# Reading an antibody interface on acylphosphatase

A loop phenylalanine stands out on the target, an acylphosphatase from Megamonas. Nearby lie a second loop, carrying an arginine, a valine and glycines, and a helix with aromatic and charged side chains. The binder is an antibody Fv, with each chain numbered sequentially. All structures and binding outcomes here are computed rather than measured.

Target: MTDVKRYKAILTGRVQGVGLRFFTMENASKLGLTGWVKNMADGTVHLEVQGEDSVITEFVNIIKKGNFIINVETFDAEEIPVIEEEKAFIIRN

Starting binder: VH: QVQLQESGPGLVKPSQTLSLTCSFSGFSLSSSDFIAGWIRQPSGKGLEWLAHIFGDDKTYYNPSLKSRLTISKDTSKNQVSLKITSVTAADTAVYFCAHFDPEKVSYGYWGQGTLVTVSS VL: DIQMTQSTSSLSASVGDRVTITCRASQSVGYNLNWYQQKPGKAVKLLIYYASHLHSGVPSRFSGSGSGTDYTLTISSLQQEDFATYFCQQAVSVPMTFGQGTKLEIK

Co-folded model of the target and the binder:
């Protein structure tokens, strides 16, 4: 029995061209989370992440912290329905 | 092919300003994903990061050297420059420029380095 | 500042040996840990990025592992050209910091 949740999020700030998608994929994969991350034409980054809710909280804190290149100014998240049989976290183009 | 080449004065007297340039080929300094930096290595010692400059001219400096550092770029010459004011013998080192890859979060390309000696 | 410590400053080995070089961070750097190779008079070369990813053109005998604070660079079968100094480096925050280096010498 697990508390599996899925969220979509929109990230703003210094988030494109700074390795955020790779940073996100590596951290999600290490934590056993699934979903995807994508650069958007408007300069934002969109992601969906799925897994145990407490682990997603840890993941979100890591992404918000970023690193010296990545600066997440806003992180707008919303719960969405879980997707069955998702097996990886990937970068979408 | 990507290449970086440092150019420096070789010898600088104490209290003067050390000026270095790095010539880039194979990259555009105006690209949104451009990042370059300077790293130095005193003889027989480790590497010390000095500064970064981004394509939008944002800069970051090693706080241990405070305001002695200025990094800049000249897009028309495809060059990145570093100045260090009020030099002492402690500033004697091999100076490297390097290109920082934001996707890999690492220095993917380095110059061969240029020795700068601070001596009377 | 995040300090990077390579506890071994010099290591002697023979061609064909398996070599392990370690690196410790003073606080967690997660997967933002890189390894570089330096030879005198030559440009520094990136070997491993993001703790375990092999940089393009680097021979497969090189590998990296670890997360958090403890990291390892491994050379599975040492070659003549691998005698060099190896540095770890954290890319989490400024100032970027490097380990002091481990010089790999011919036994």
């Amino acid at each position: 029995m697990t508390d599996v949740k899925r969220y979509k999020a929109i990230l703003t700030g210094r988030v494109q061209g700074v390795g955020l998608r790779f940073f996100t994929m590596e951290n999600a994969s290490k934590l056993g989370l699934t979903g995807w991350v994508k650069n958007m034409a408007d300069g934002t980054v969109h992601l969906e992440v799925q897994g145990e809710d407490s682990v997603i909280t840890e993941f979100v804190n890591i992404i918000k912290k970023g690193n010296f290149i990545i600066n997440v100014e806003t992180f707008d998240a919303e719960e969405i329905p879980v997707i069955e049989e998702e097996k990886a976290f990937i970068i979408r183009n | 092919q990507v290449q970086l080449q440092e150019s420096g004065p070789g010898l600088v007297k104490p209290s003067q300003t050390l000026s270095l340039t790095c010539s880039f080929s194979g990259f555009s300094l105006s690209s949104s994903d451009f990042i370059a930096g300077w790293i130095r290595q005193p003889s027989g010692k480790g590497l010390e990061w000095l500064a970064h400059i981004f394509g939008d001219d944002k800069t970051y400096y090693n706080p241990s050297l405070k305001s002695r550092l200025t990094i800049s770029k000249d897009t028309s010459k495809n060059q990145v420059s570093l100045k260090i004011t009020s030099v002492t013998a402690a500033d004697t080192a091999v100076y490297f420029c390097a290109h920082f890859d934001p996707e890999k979060v690492s220095y993917g390309y380095w110059g061969q380095g240029t020795l700068v000696t601070v001596s009377s | 500042d995040i300090q990077m410590t390579q506890s071994t400053s010099s290591l002697s080995a023979s061609v064909g040996d398996r070599v392990t070089i370690t690196c410790r961070a003073s606080q967690s750097v997660g997967y933002n840990l890189n390894w570089y190779q330096q030879k005198p008079g030559k440009a520094v070369k990136l070997l491993i990025y993001y703790a375990s990813h092999l940089h393009s053109g680097v021979p497969s005998r090189f590998s990296g592992s670890g997360s958090g604070t403890d990291y390892t660079l491994t050379i599975s079968s040492l070659q003549q050209e691998d005698f060099a100094t190896y540095f770890c480096q954290q890319a989490v925050s400024v100032p970027m910091t490097f380990g002091q280096g481990t010089k790999l010498e011919i036994k």

Each round compares a variant with the parent, the best design so far.

## The phenylalanine loop and the helix

Is light-chain A91D better than the parent, worse, or tied? Better, by prediction, and it becomes the parent. In CDR-L3, alanine only grazes target Phe68, whereas aspartate forms a backbone-to-backbone hydrogen bond with it. The backbone of light-chain Tyr50 also gains a bond to target Lys30. Neither bond uses the new carboxylate, so the benefit may come from loop positioning.

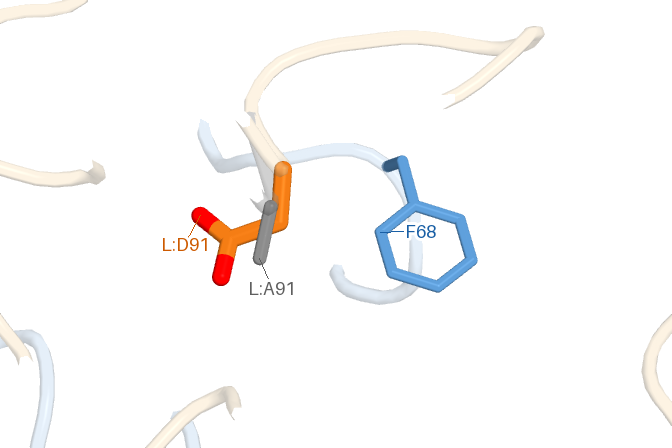
Light-chain A91D beside target Phe68, with the old side chain gray, the new one orange and the target's residues blue. In every panel, a dashed line is a polar contact in that particular model; only those that persist from model to model count as bonds in the text.

After light-chain Y50N, how does binding compare with the parent's? It is predicted to be worse, so tyrosine stays. This CDR-L2 ring lies against target Phe22, Phe23 and Glu26, while the asparagine variant cannot be placed reliably. A small polar amide probably covers this partly aromatic surface poorly.

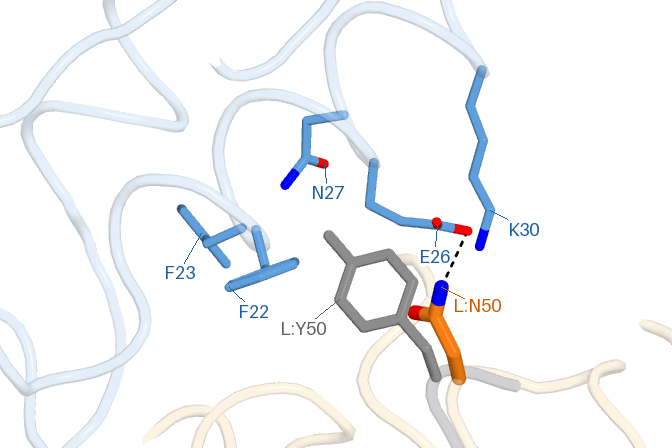
Light-chain Y50N with target Phe22, Phe23, Glu26, Asn27 and Lys30.

## Around the arginine and glycine loop

How would heavy-chain I35Q and G55W together change the interaction? They are expected to strengthen it, and both carry forward. Position 35, in CDR-H1, skims target Gly17 and Ile69 before and after. In CDR-H2, Trp55 settles against target Gly17 and Val18, where glycine has no lasting contact. Heavy-chain Tyr60 also meets target Phe68, while heavy-chain Phe54 leaves target Arg14. The tryptophan is a plausible contributor, but this round cannot separate the replacements.

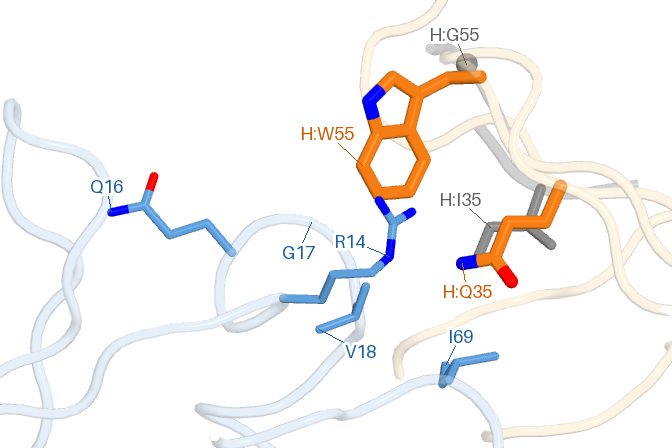
Heavy-chain G55W and I35Q with target Arg14, Gln16, Gly17, Val18 and Ile69.

Is heavy-chain D56W likely to gain or lose affinity? It is predicted to lose a great deal and is dropped. Asp56, in CDR-H2, forms a salt bridge with target Arg14, and the variant has no dependable modelled position. Tryptophan cannot supply that charge pairing, and its bulk may add to the cost.

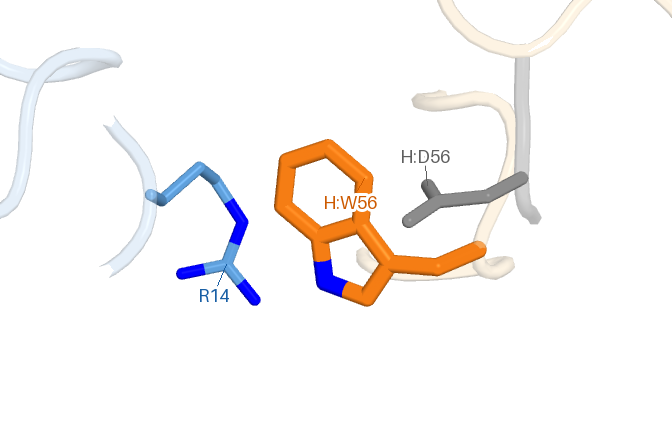
Heavy-chain D56W with target Arg14.

Does heavy-chain W55T rank above, below or level with the parent? Below, in the predictions, so tryptophan remains. Threonine loses the contact with target Gly17 and Val18 and finds no steady substitute. Glycine leaves a loop's backbone exposed, and a broad ring can probably cover it where a short side chain cannot.

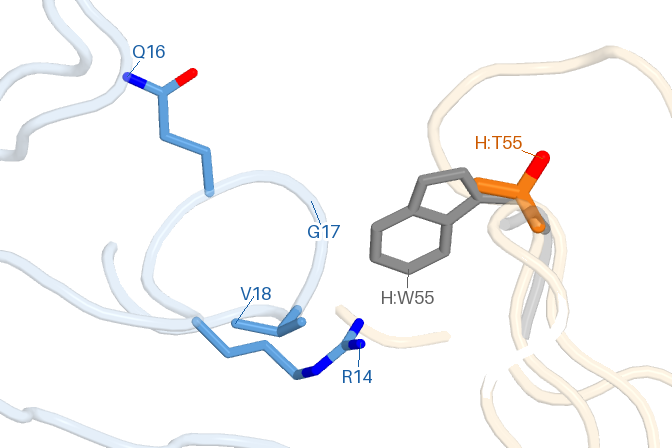
Heavy-chain W55T with target Arg14, Gln16, Gly17 and Val18.

With heavy-chain E103Q, how does the binder compare? Computed binding is comparable, and the parent stands. Either side chain at this CDR-H3 position only brushes target Gly19 and Phe22, which suggests that the charge matters little.

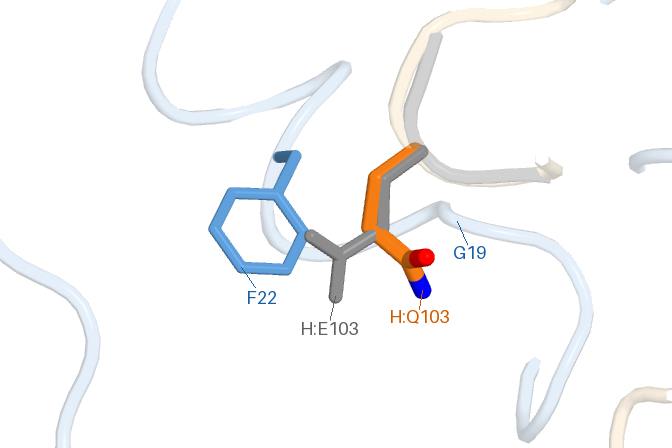
Heavy-chain E103Q with target Gly19 and Phe22.

What would heavy-chain P102W do to the interaction? It is predicted to weaken it greatly, so proline is kept. In CDR-H3, Pro102 rests against target Val18, and tryptophan reaches both Val18 and Gly19. Light-chain Ser52 gains a hydrogen bond to target Lys30, but heavy-chain Trp55 loses touch with target Val18. The added ring may crowd its neighbor, or the loop may need proline's rigidity.

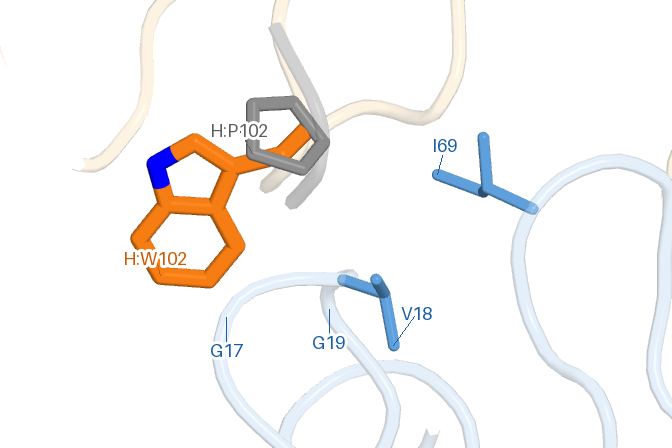
Heavy-chain P102W with target Gly17, Val18, Gly19 and Ile69.

Should heavy-chain K58E raise or lower affinity? Predicted affinity falls, and lysine stays. In CDR-H2, Lys58 lies against target Arg14 despite their like charges. Glutamate makes a salt bridge instead, and heavy-chain Phe54 regains contact with that arginine. These changes look favorable, so the contacts do not explain the result.

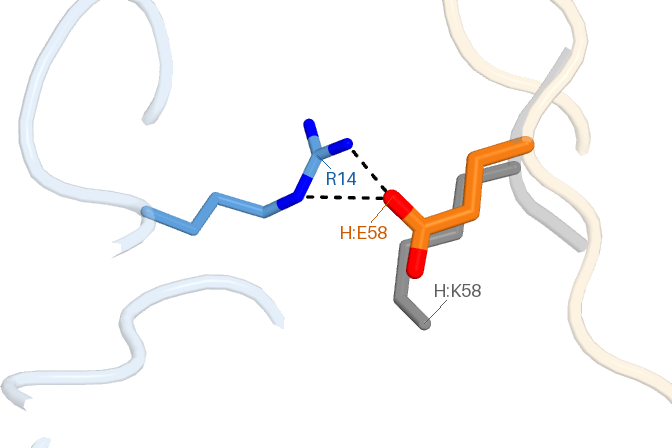
Heavy-chain K58E with target Arg14.

## The rim and the two target loops

Is light-chain S28G a win, a loss or a tie? A computed tie, leaving the parent unchanged. Serine and glycine alike make only glancing contact with target Lys65, as suits a peripheral CDR-L1 position.

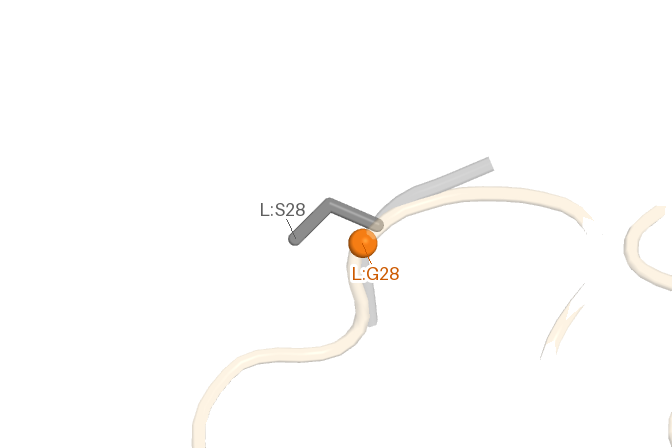
Light-chain S28G, with no target residue near enough to be drawn.

Following heavy-chain W55D, how well does the variant bind? Worse than the parent, by prediction, and it is set aside. Aspartate keeps no regular contact with the target. It seems too short and polar to replace a ring lying over target Gly17 and Val18.

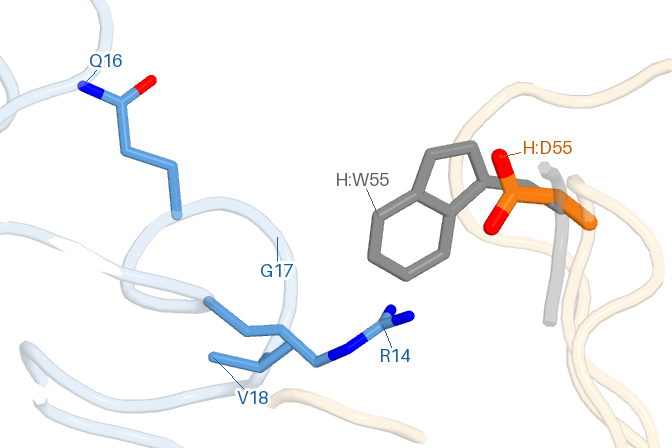
Heavy-chain W55D with target Arg14, Gln16, Gly17 and Val18.

How would light-chain M96P affect the interaction? It strengthens the modelled interaction and joins the parent. Both residues touch target Phe68 from CDR-L3, and the gains appear elsewhere: heavy-chain Gln35 hydrogen-bonds to the backbone of target Gly17, and heavy-chain Glu103 leans against target Phe22. Proline may restrain the loop in a way that helps seat both chains.

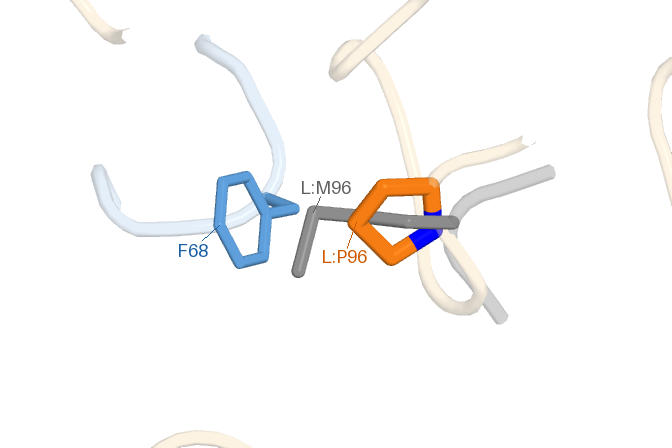
Light-chain M96P with target Phe68.

Would heavy-chain W55K gain or lose affinity? It is expected to lose affinity and is not kept. Lysine has no stable target contact to replace those with Gly17 and Val18, and the bond from heavy-chain Gln35 to target Gly17 disappears. Neutral, negative and positive replacements all fall short, pointing to the lost ring surface as the shared cause.

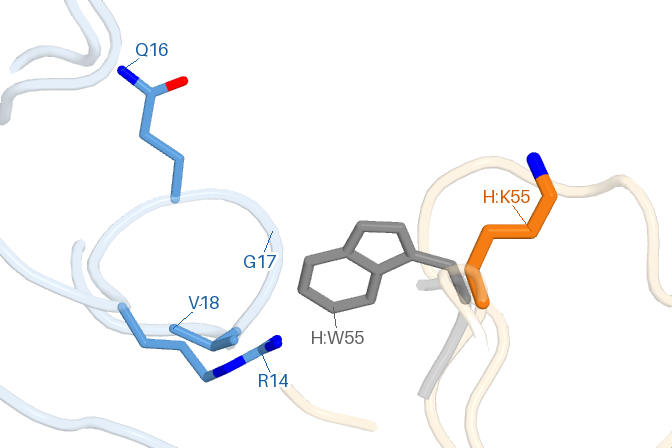
Heavy-chain W55K with target Arg14, Gln16, Gly17 and Val18.

## The helix face

Does light-chain Y50F come out better, worse or even? About even in the predictions, so the parent holds. Tyrosine here touches target Phe23 and Glu26 and hydrogen-bonds to the Phe23 backbone. Phenylalanine gives up that bond but spreads across target Phe22, Phe23, Glu26 and Lys30. Heavy-chain Phe54 meets target Arg14, while heavy-chain Glu103 leaves target Phe22. The hydroxyl appears dispensable.

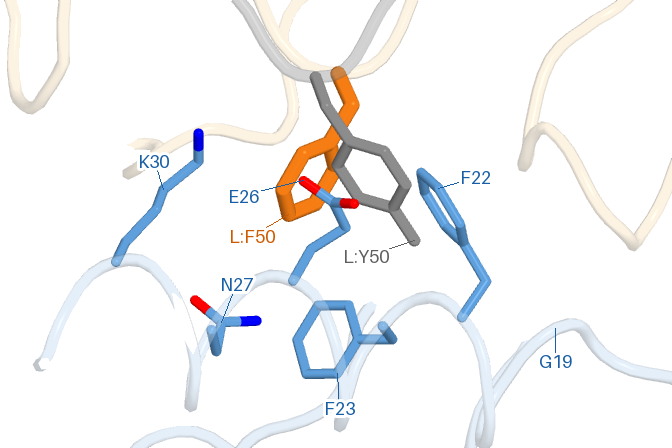
Light-chain Y50F with target Phe22, Phe23, Glu26, Asn27 and Lys30.

After light-chain Y50V, how does binding compare? It is predicted to be similar, and tyrosine is retained. Valine loses the contacts with target Phe23, still touches Glu26, and bonds through its own backbone to target Lys30. Since phenylalanine and valine are tolerated while asparagine fares worse in an earlier parent, nonpolar surface may matter more than a ring.

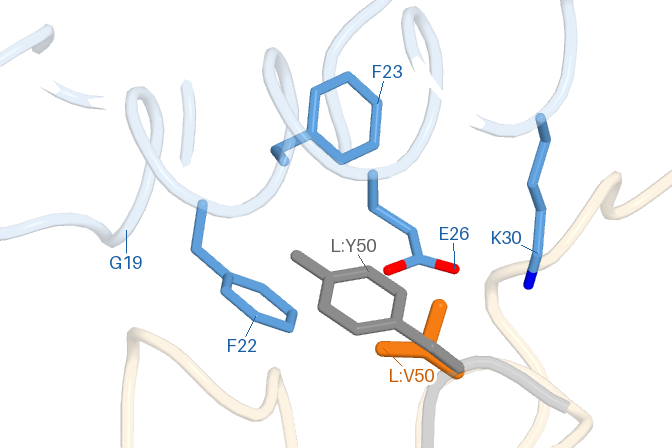
Light-chain Y50V with target Gly19, Phe22, Phe23, Glu26 and Lys30.

## Backbone edges of the target loops

How would light-chain D91A, which restores the starting residue, change the interaction? It is predicted to strengthen it, and alanine carries forward. Both residues now nestle against target Phe68 and make the backbone-to-backbone bond, so the contacts do not explain the reversal. Perhaps the intervening replacements position the loop, leaving aspartate as an unhelpful charge beside a nonpolar ring.

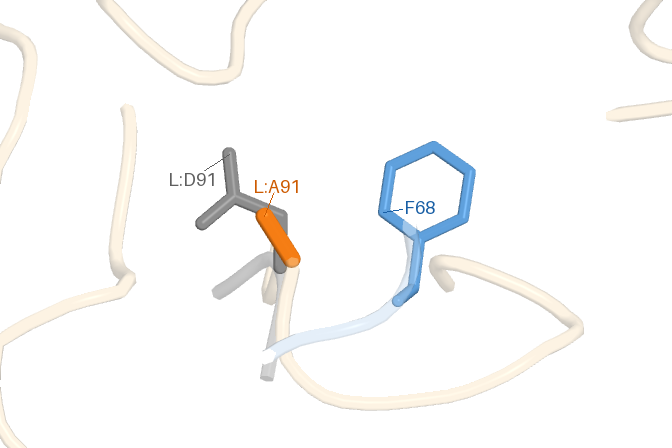
Light-chain D91A with target Phe68.

Is affinity likely to rise or fall with light-chain V92Q? Computed affinity rises, and the variant becomes the parent. In CDR-L3, glutamine preserves valine's backbone bond with target Phe68, while also lying against Lys65 and hydrogen-bonding to the Gly66 backbone on the same target loop. Its longer reach and amide tip probably account for the gain.

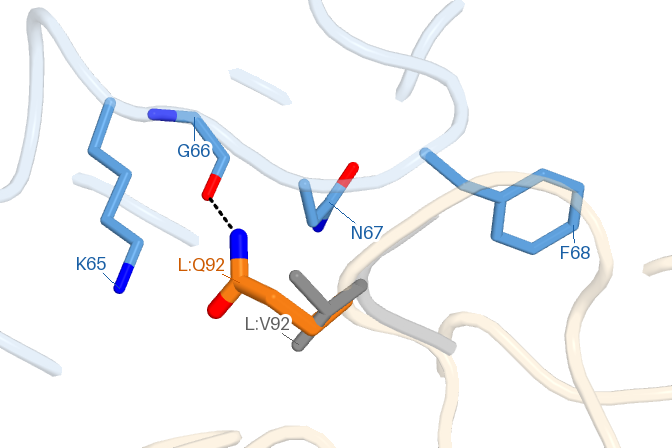
Light-chain V92Q with target Lys65, Gly66, Asn67 and Phe68.

Is heavy-chain Q35Y better, worse or tied? Worse, by prediction, so glutamine stays. Tyrosine keeps the bond to the target Gly17 backbone but loses contact with Ile69. Heavy-chain Asp33 also leaves target Gly17, and heavy-chain Trp55 leaves both Gly17 and Val18. Heavy-chain Phe54 and Val105 gain contacts with target Arg14 and Phe68, respectively, but apparently do not compensate. The larger ring may push its neighbors off the glycine loop.

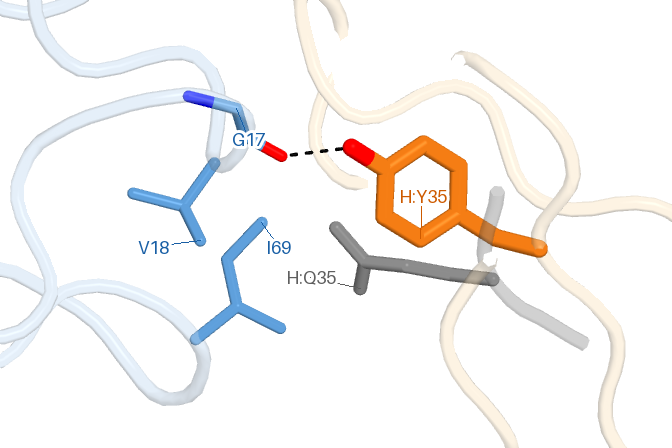
Heavy-chain Q35Y with target Gly17, Val18 and Ile69.

## The whole interface

The best design carries heavy-chain I35Q and G55W with light-chain V92Q and M96P. It is predicted to bind far better than the start, and its interface is modelled with confidence.

Best design: VH: QVQLQESGPGLVKPSQTLSLTCSFSGFSLSSSDFQAGWIRQPSGKGLEWLAHIFWDDKTYYNPSLKSRLTISKDTSKNQVSLKITSVTAADTAVYFCAHFDPEKVSYGYWGQGTLVTVSS VL: DIQMTQSTSSLSASVGDRVTITCRASQSVGYNLNWYQQKPGKAVKLLIYYASHLHSGVPSRFSGSGSGTDYTLTISSLQQEDFATYFCQQAQSVPPTFGQGTKLEIK

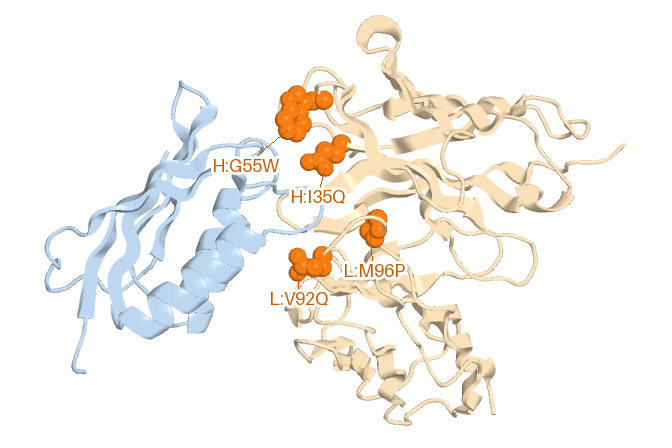
The whole final complex, with the target pale blue, the binder pale orange and side chains that differ from the start as orange spheres.

The predictions favor surrounding target Phe68 with aromatic and nonpolar side chains: heavy-chain His52, Tyr60 and Phe100, and light-chain Ala91, Val94 and Pro96. Light-chain positions 91 and 92 hold that residue's backbone, and Gln92 extends the contact along the loop. The preference at 91 depends on the rest of the design.

At the target's arginine and glycine loop, they favor a heavy chain with a broad ring at 55, an acid at 56, proline at 102, glutamine over tyrosine at 35 and lysine over glutamate at 58. Against the helix, light-chain position 50 accepts tyrosine, phenylalanine or valine, while light-chain 28 and heavy-chain 103 tolerate the modest replacements tried.

The predictions argue against tryptophan at heavy-chain 56 or 102, polar substitutes for heavy-chain Trp55, and asparagine at light-chain 50. They also favor judging each added contact, even a salt bridge, by how the whole design fares.